The target is UPF0301 protein AMJ59_08385 from Gammaproteobacteria bacterium SG8_31.

Target sequence: MPGTAPGVHAETALSKGKLLVASRELNDPNFQRTVILLTRYSEQGATGLVINRPVAVLPEHVLPEVRGLAYYRGPLFLGGPVETQNILFLIRTATAPTPGRHVFGQTYLSGSRTLLDALSQEAMDASRLRVFAGYAGWAPGQLEQEILRGGWHVVPATEELVFSEAPESVWEMLVPLPRPITAGLTRVLLAMAP

Starting minibinder sequence: MKYDIDDPDFNPNDIKPTDEEESYAHLIELSKAVLEKEGLDGDAFFADPEDRAVFDELFERAKRLMERGVPFGAIAKLAMFAMALYAQQLKAEQ

The predicted pose of the binder on its target:
Amino acid sequence: MPGTAPGVHAETALSKGKLLVASRELNDPNFQRTVILLTRYSEQGATGLVINRPVAVLPEHVLPEVRGLAYYRGPLFLGGPVETQNILFLIRTATAPTPGRHVFGQTYLSGSRTLLDALSQEAMDASRLRVFAGYAGWAPGQLEQEILRGGWHVVPATEELVFSEAPESVWEMLVPLPRPITAGLTRVLLAMAP
Amino acid sequence: MKYDIDDPDFNPNDIKPTDEEESYAHLIELSKAVLEKEGLDGDAFFADPEDRAVFDELFERAKRLMERGVPFGAIAKLAMFAMALYAQQLKAEQ
């Protein structure tokens, strides 16, 4: 059996707390130019939140029955095409919220309407609370296939990116920078020239 | 203008460049600090024409964002992250 190169870095492996940065070639309208925070990744599939699609209209126009949104002062995000009538939110906090699921660093995911009401009444700002309508989902193996086809670049998340003051700018800054070296083949061919 | 990006008081929102030339200079120094945190030589990076061209592409992206009114502090945070990713790619290809 040929040996596997041992240089693959675990920090680029898929897990919760990674960002999926849409490649320039990804043209699906649901996902083109998106940056997605993975909130769950397991053998049962994956879920994530699009962090760079804020809504331009009032949150009550989108989800009028969610009372906590009347006090929320941050933007509402379109988190993905699944269950767009449901609210999820990310909380940046040193103390685990109840209920809440850890995603990465000091960032937790929750869907509790009671918790959202409490946090909104505390005037928690957009640097600590982000609210999403809907989410993105992948069946088992689906995300891995999309990556193999070059649809996504996987990078670690930071709280500065996820809670960025410029969410609409995140994709443009993060899409991979071009590398001037096109291929080792070009350098090999030049070295072999007559 | 050196930056200590590990200082708990460091905040890119405190940087208020007055023109494009100052913005460029600040982003170079922030990039050097990020590169050095990744274990790379920041001065050597900017002396290499291929690496300098990558930074210049990043600056073109930052310039478009500034023209759209995005605050410099937000741009700087994004640029620092993009440079950290590039540094990690360089290290992985060694």

All structures and outcomes here are computed predictions, and none has been confirmed by experiment.

## Design 1: L58A

L58A is predicted to destabilize the complex severely. In the starting binder, which remains the reference, Leu58 of helix 3 rests against target Met173 and Leu177. With alanine, no reliable binding arrangement emerges, which suggests that this hydrophobic patch needs more than a methyl group to cover it.

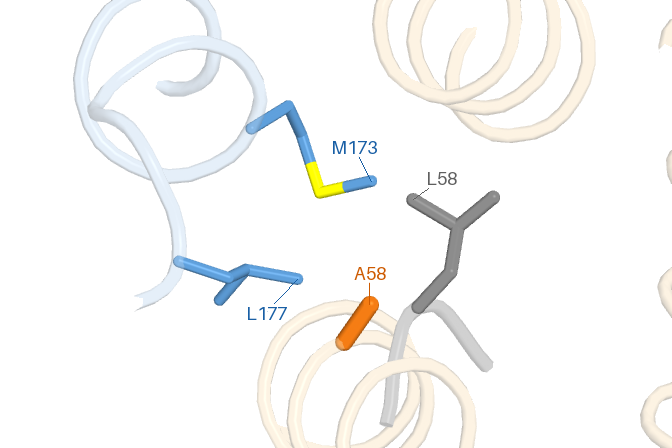
L58A beside target Met173 and Leu177, with the old side chain in gray, the new one in orange and target residues in blue. The close-ups each come from a single predicted structure, whose polar contacts are dashed; the text goes by what most predictions agree on, which may be fewer bonds.

## Design 2: E50D/A79F/L85S

Computed binding drops sharply with E50D/A79F/L85S. Binder Asp50 meets target Pro180 and Ala183, and Phe79 in helix 4 reaches target Met173. Farther along that helix, Ser85 only grazes target Val155, which leucine covered. Losing that nonpolar contact may contribute, but the replacements cannot be judged separately.

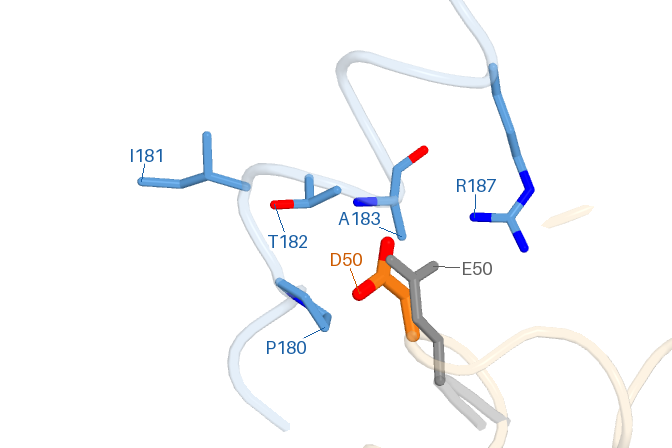
E50D near target Pro180, Thr182 and Ala183.

## Design 3: N13G/A62E/F81L

N13G/A62E/F81L is predicted to be very harmful, and the binder cannot be placed reliably. Leucine may underfill the site of binder Phe81 among target Val155, Thr158, Leu161 and Leu174, while Glu62 would bring a charge near target Met173. The binder's loop residue Asn13 had only skimmed target Glu165.

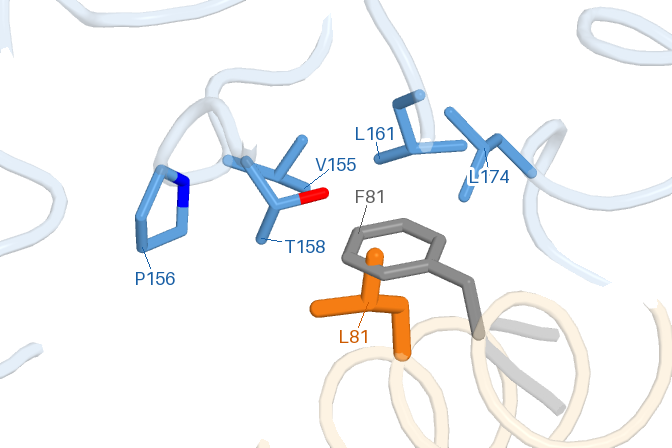
F81L among target Val155, Thr158, Leu161 and Leu174.

## Design 4: L65V

With L65V the modelled interaction gets stronger, and this design becomes the reference. Valine in helix 3 touches target Ser169 and Met173 just as leucine did, while binder Leu58 loses its contact with target Met173. The shorter side chain may fit more comfortably, though the contacts do not explain the gain.

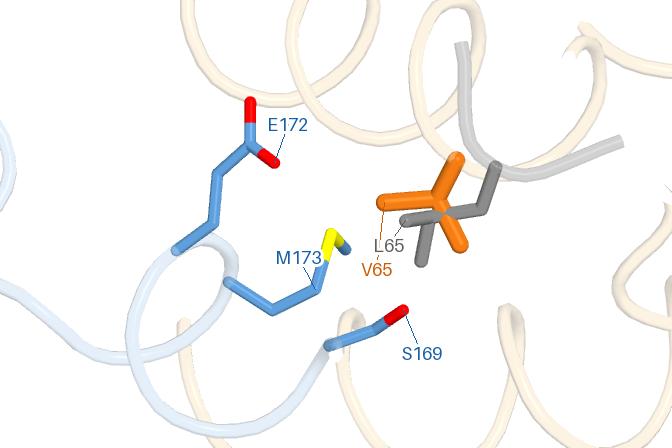
L65V beside target Ser169, Glu172 and Met173.

## Design 5: E50D/L58I/F81Y

E50D/L58I/F81Y makes the modelled interaction much weaker and leaves the binder's placement uncertain. In the reference, Glu50 hydrogen-bonds to target Thr182, which the shorter aspartate might miss. Altered branching against target Leu177, or a new hydroxyl in the largely nonpolar site of binder Phe81, could also be responsible.

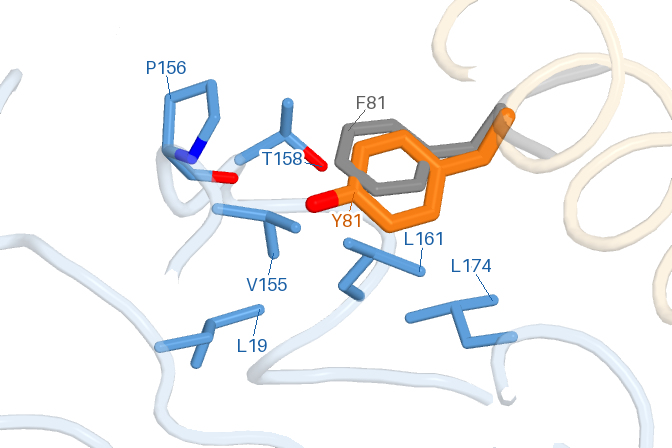
F81Y laid onto the earlier design's pose, near target Val155, Leu161 and Leu174.

## Design 6: R64Y

R64Y is predicted to destabilize the complex greatly. The tyrosine in helix 3 still lies against target Glu172 but cannot reproduce arginine's salt bridge, and binder Arg68 loses its bridge to that glutamate too. Charge pairing appears to matter more here than simple contact.

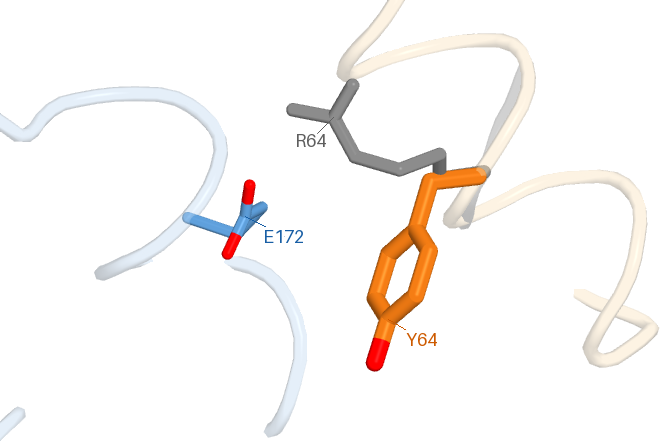
R64Y beside target Glu172.

## Design 7: Q89H

Q89H is predicted to be harmless, with about the same computed binding, and is not carried forward. Gln89 in helix 4 only brushes target Arg179, and histidine finds no lasting partner, so there is probably little to lose. Binder Val54 also slips off target Pro180 without evident cost.

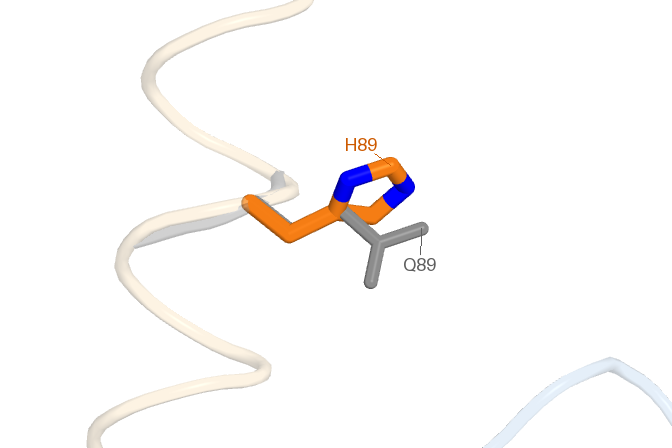
Q89H with the old binder laid onto the new pose and no target residue close enough to draw.

## Design 8: D51E/I75F/Q89R

Computed binding goes up with D51E/I75F/Q89R, making it the new reference. Binder Glu51 forms a salt bridge with target Arg179 that aspartate lacked, and Arg89 hydrogen-bonds to the backbone of target Leu177. Binder Tyr86 and Leu90 also engage that target arginine, while position 75 stays marginal to target Met173. The longer polar side chains plausibly help through added reach, though neither is tested alone.

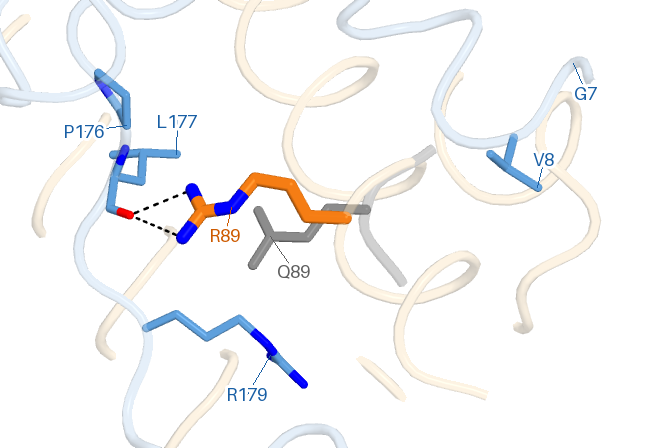
Q89R near target Pro176, Leu177 and Arg179.

## Design 9: F45Y/L85A/E93Q

The modelled interaction gets far weaker with F45Y/L85A/E93Q. Binder Ala85 no longer reaches target Val155. At target Arg179, binder Gln93 trades a salt bridge for a hydrogen bond, and binder Tyr86 loses its hydrogen bond. These losses seem to outweigh a new contact between Tyr45 in helix 2 and target Leu189.

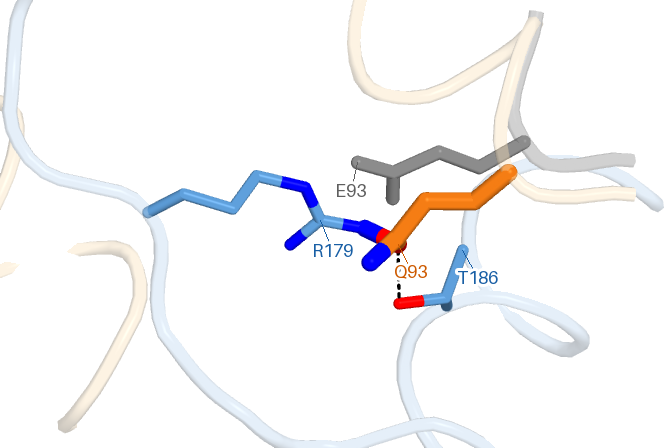
E93Q beside target Arg179 and Thr186.

## Design 10: R61A/V65L/L78E

R61A/V65L/L78E is predicted to be highly harmful, yielding no dependable structure of the complex. Alanine cannot make the hydrogen bonds from binder Arg61 to the target backbone at Glu172, Met173, Val175 and Pro176. Binder Glu78 puts a charge where leucine met target Ser169, Val170 and Met173. Either could be costly, on top of undoing the helpful valine.

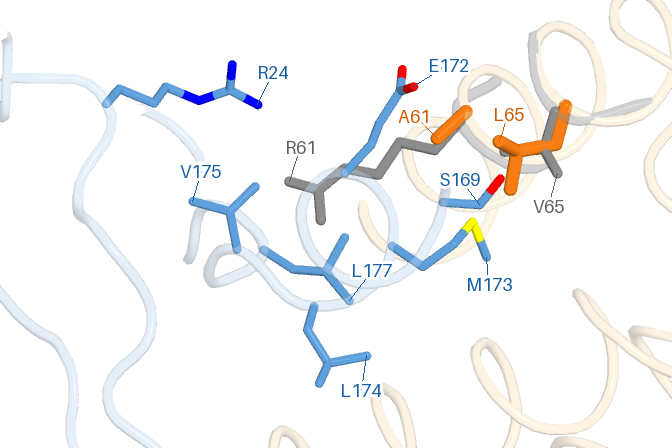
R61A/V65L laid onto the earlier design's pose, near target Ser169, Glu172, Met173 and Val175.

## Design 11: V70M/A74L/Q94M

V70M/A74L/Q94M sends computed binding down steeply. Binder Met70 keeps the loop's contact with target Ala166, Leu74 presses on target Glu165 and Ala166, and the terminal Met94 reaches target Leu189. However, binder Leu78 leaves target Ser169 and Val170, and Arg61 loses its bond to target Met173. The added bulk may pry the central contacts apart.

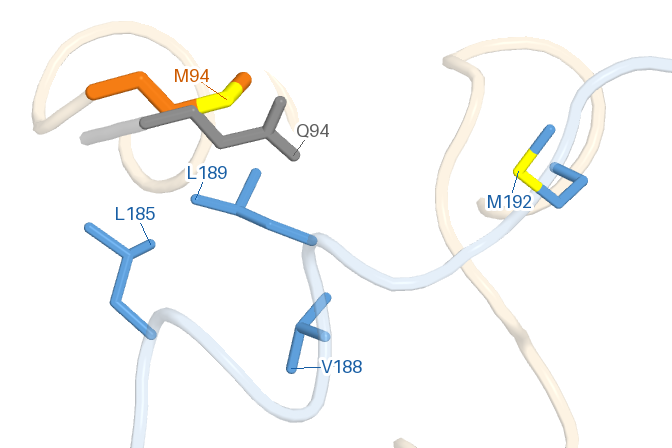
Q94M near target Leu185, Val188, Leu189 and Met192.

## Design 12: E57D

E57D is predicted to destabilize the complex. Glu57 in helix 3 lies along target Leu177, whereas aspartate meets target Pro178 instead. Since the charge is unchanged, the cost may come from shorter reach or from aspartate's poorer fit in a helix.

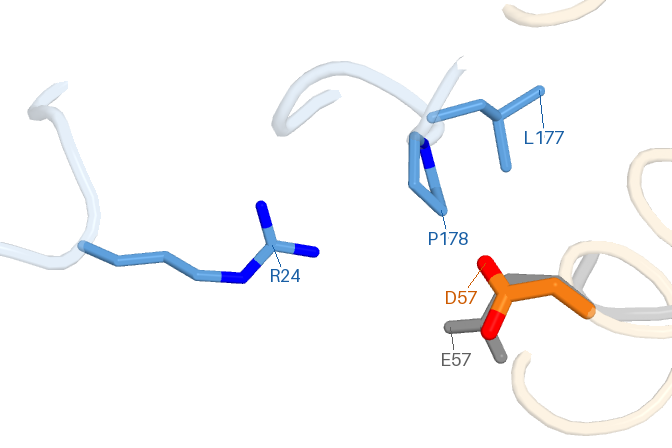
E57D near target Arg24, Leu177 and Pro178.

## Design 13: E50K/E51Q/L78Y

With E50K/E51Q/L78Y, the modelled interaction becomes much weaker. Binder Lys50 stays peripheral, and neutral Gln51 gives up the salt bridge to target Arg179. Binder Tyr78 exchanges target Ser169 and Val170 for target Leu161 and a hydrogen bond to Ser164, while binder Arg61 loses hold of target Met173. Both the lost charge pair and the larger ring are plausible causes.

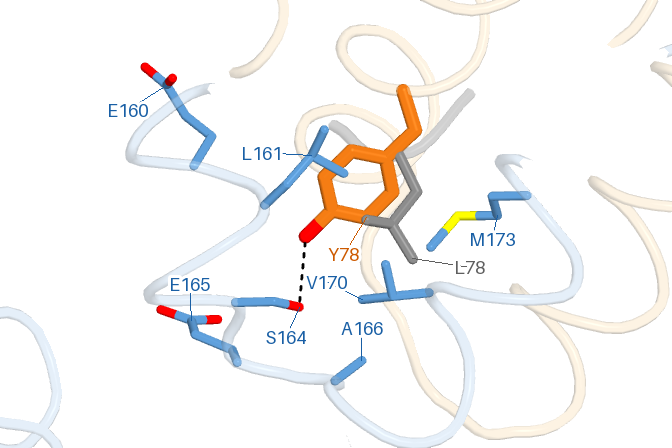
L78Y among target Leu161, Ser164, Val170 and Met173.

## Design 14: E51D/A62I/K77Y

E51D/A62I/K77Y is predicted to be strongly harmful. Binder Asp51 pairs with target Arg187 in place of Arg179, and Tyr77 in helix 4 swaps lysine's salt bridge to target Glu165 for contact with Glu160. The binder shifts, with its Ile62 meeting target Met173 as its Arg61 loses that residue, possibly through crowding.

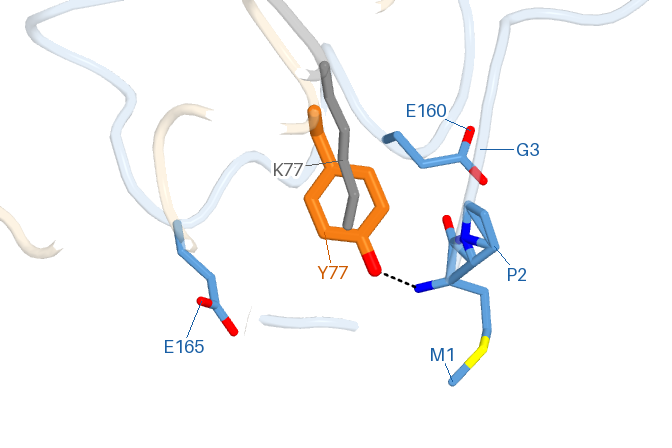
K77Y near target Glu160 and Glu165.

## Design 15: L58W/A62P/F81Y

Computed binding falls a long way with L58W/A62P/F81Y. Binder Trp58 still touches target Leu177, and Tyr81 adds a hydrogen bond to the backbone of target Pro156. Yet the binder moves, and its Arg61 loses the backbone bonds to target Met173 and Val175. Proline may distort helix 3, and tryptophan may crowd it.

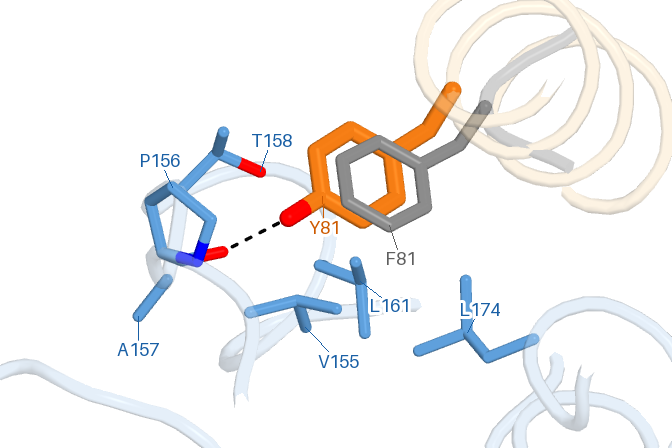
F81Y beside target Pro156, Thr158, Leu161 and Leu174.

## Design 16: E60Q/F75I/F81R

E60Q/F75I/F81R is predicted to stabilize the complex and becomes the reference. Binder Arg81 keeps phenylalanine's contacts with target Thr158, Leu161 and Leu174, presumably through its aliphatic stem, and hydrogen-bonds to the backbone of target Pro156. Binder Ala92 gains contact with target His9, while Gln60 and the restored Ile75 scarcely engage the target. Arginine is a plausible contributor, but it is not tested alone, and tyrosine makes a similar bond in the much weaker design 15.

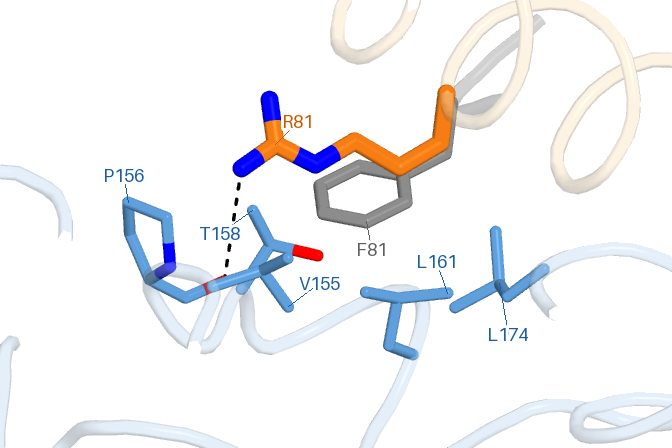
F81R beside target Pro156, Thr158, Leu161 and Leu174.

## What the predictions favor

Design 16 is the best overall, with a confidently modelled interface and far stronger predicted binding than the start. It carries D51E/E60Q/L65V/F81R/Q89R.

Final sequence: MKYDIDDPDFNPNDIKPTDEEESYAHLIELSKAVLEKEGLDGDAFFADPEERAVFDELFQRAKRVMERGVPFGAIAKLAMRAMALYAQRLKAEQ

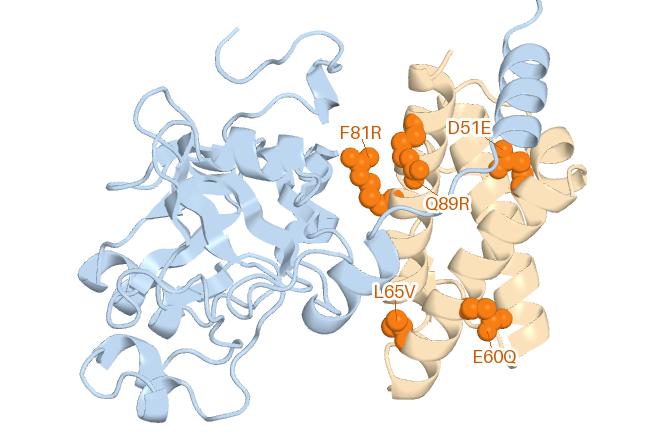
The final complex, with the target in pale blue, the binder in pale orange and side chains that differ from the start as orange spheres.

The predictions favor a binder whose helices 3 and 4 cover the target's nonpolar surface with medium-sized aliphatic side chains: Leu58 on target Leu177, Val65 and Leu78 around target Met173, and Leu85 on target Val155. Position 81 accommodates phenylalanine or arginine, both able to lie against target Leu161 and Leu174.

Among polar contacts, they favor long side chains, with binder Arg61, Arg81 and Arg89 bonding to the target backbone and Glu57 preferred over aspartate. Charges are best matched: binder Arg64 and Arg68 with target Glu172, Lys77 with target Glu165, and Glu93 with target Arg179. The salt bridge from binder Glu51 does not persist in the final model, so its value is less certain.

The clearest things to avoid are trimming binder Leu58 to alanine and giving up the charge of Arg64. Combined replacements also argue, less directly, against shrinking Leu85 or adding bulk at positions 62, 74 and 78. Every design that loosens the hold of binder Arg61 on the target backbone has much weaker predicted binding, whatever it gains elsewhere.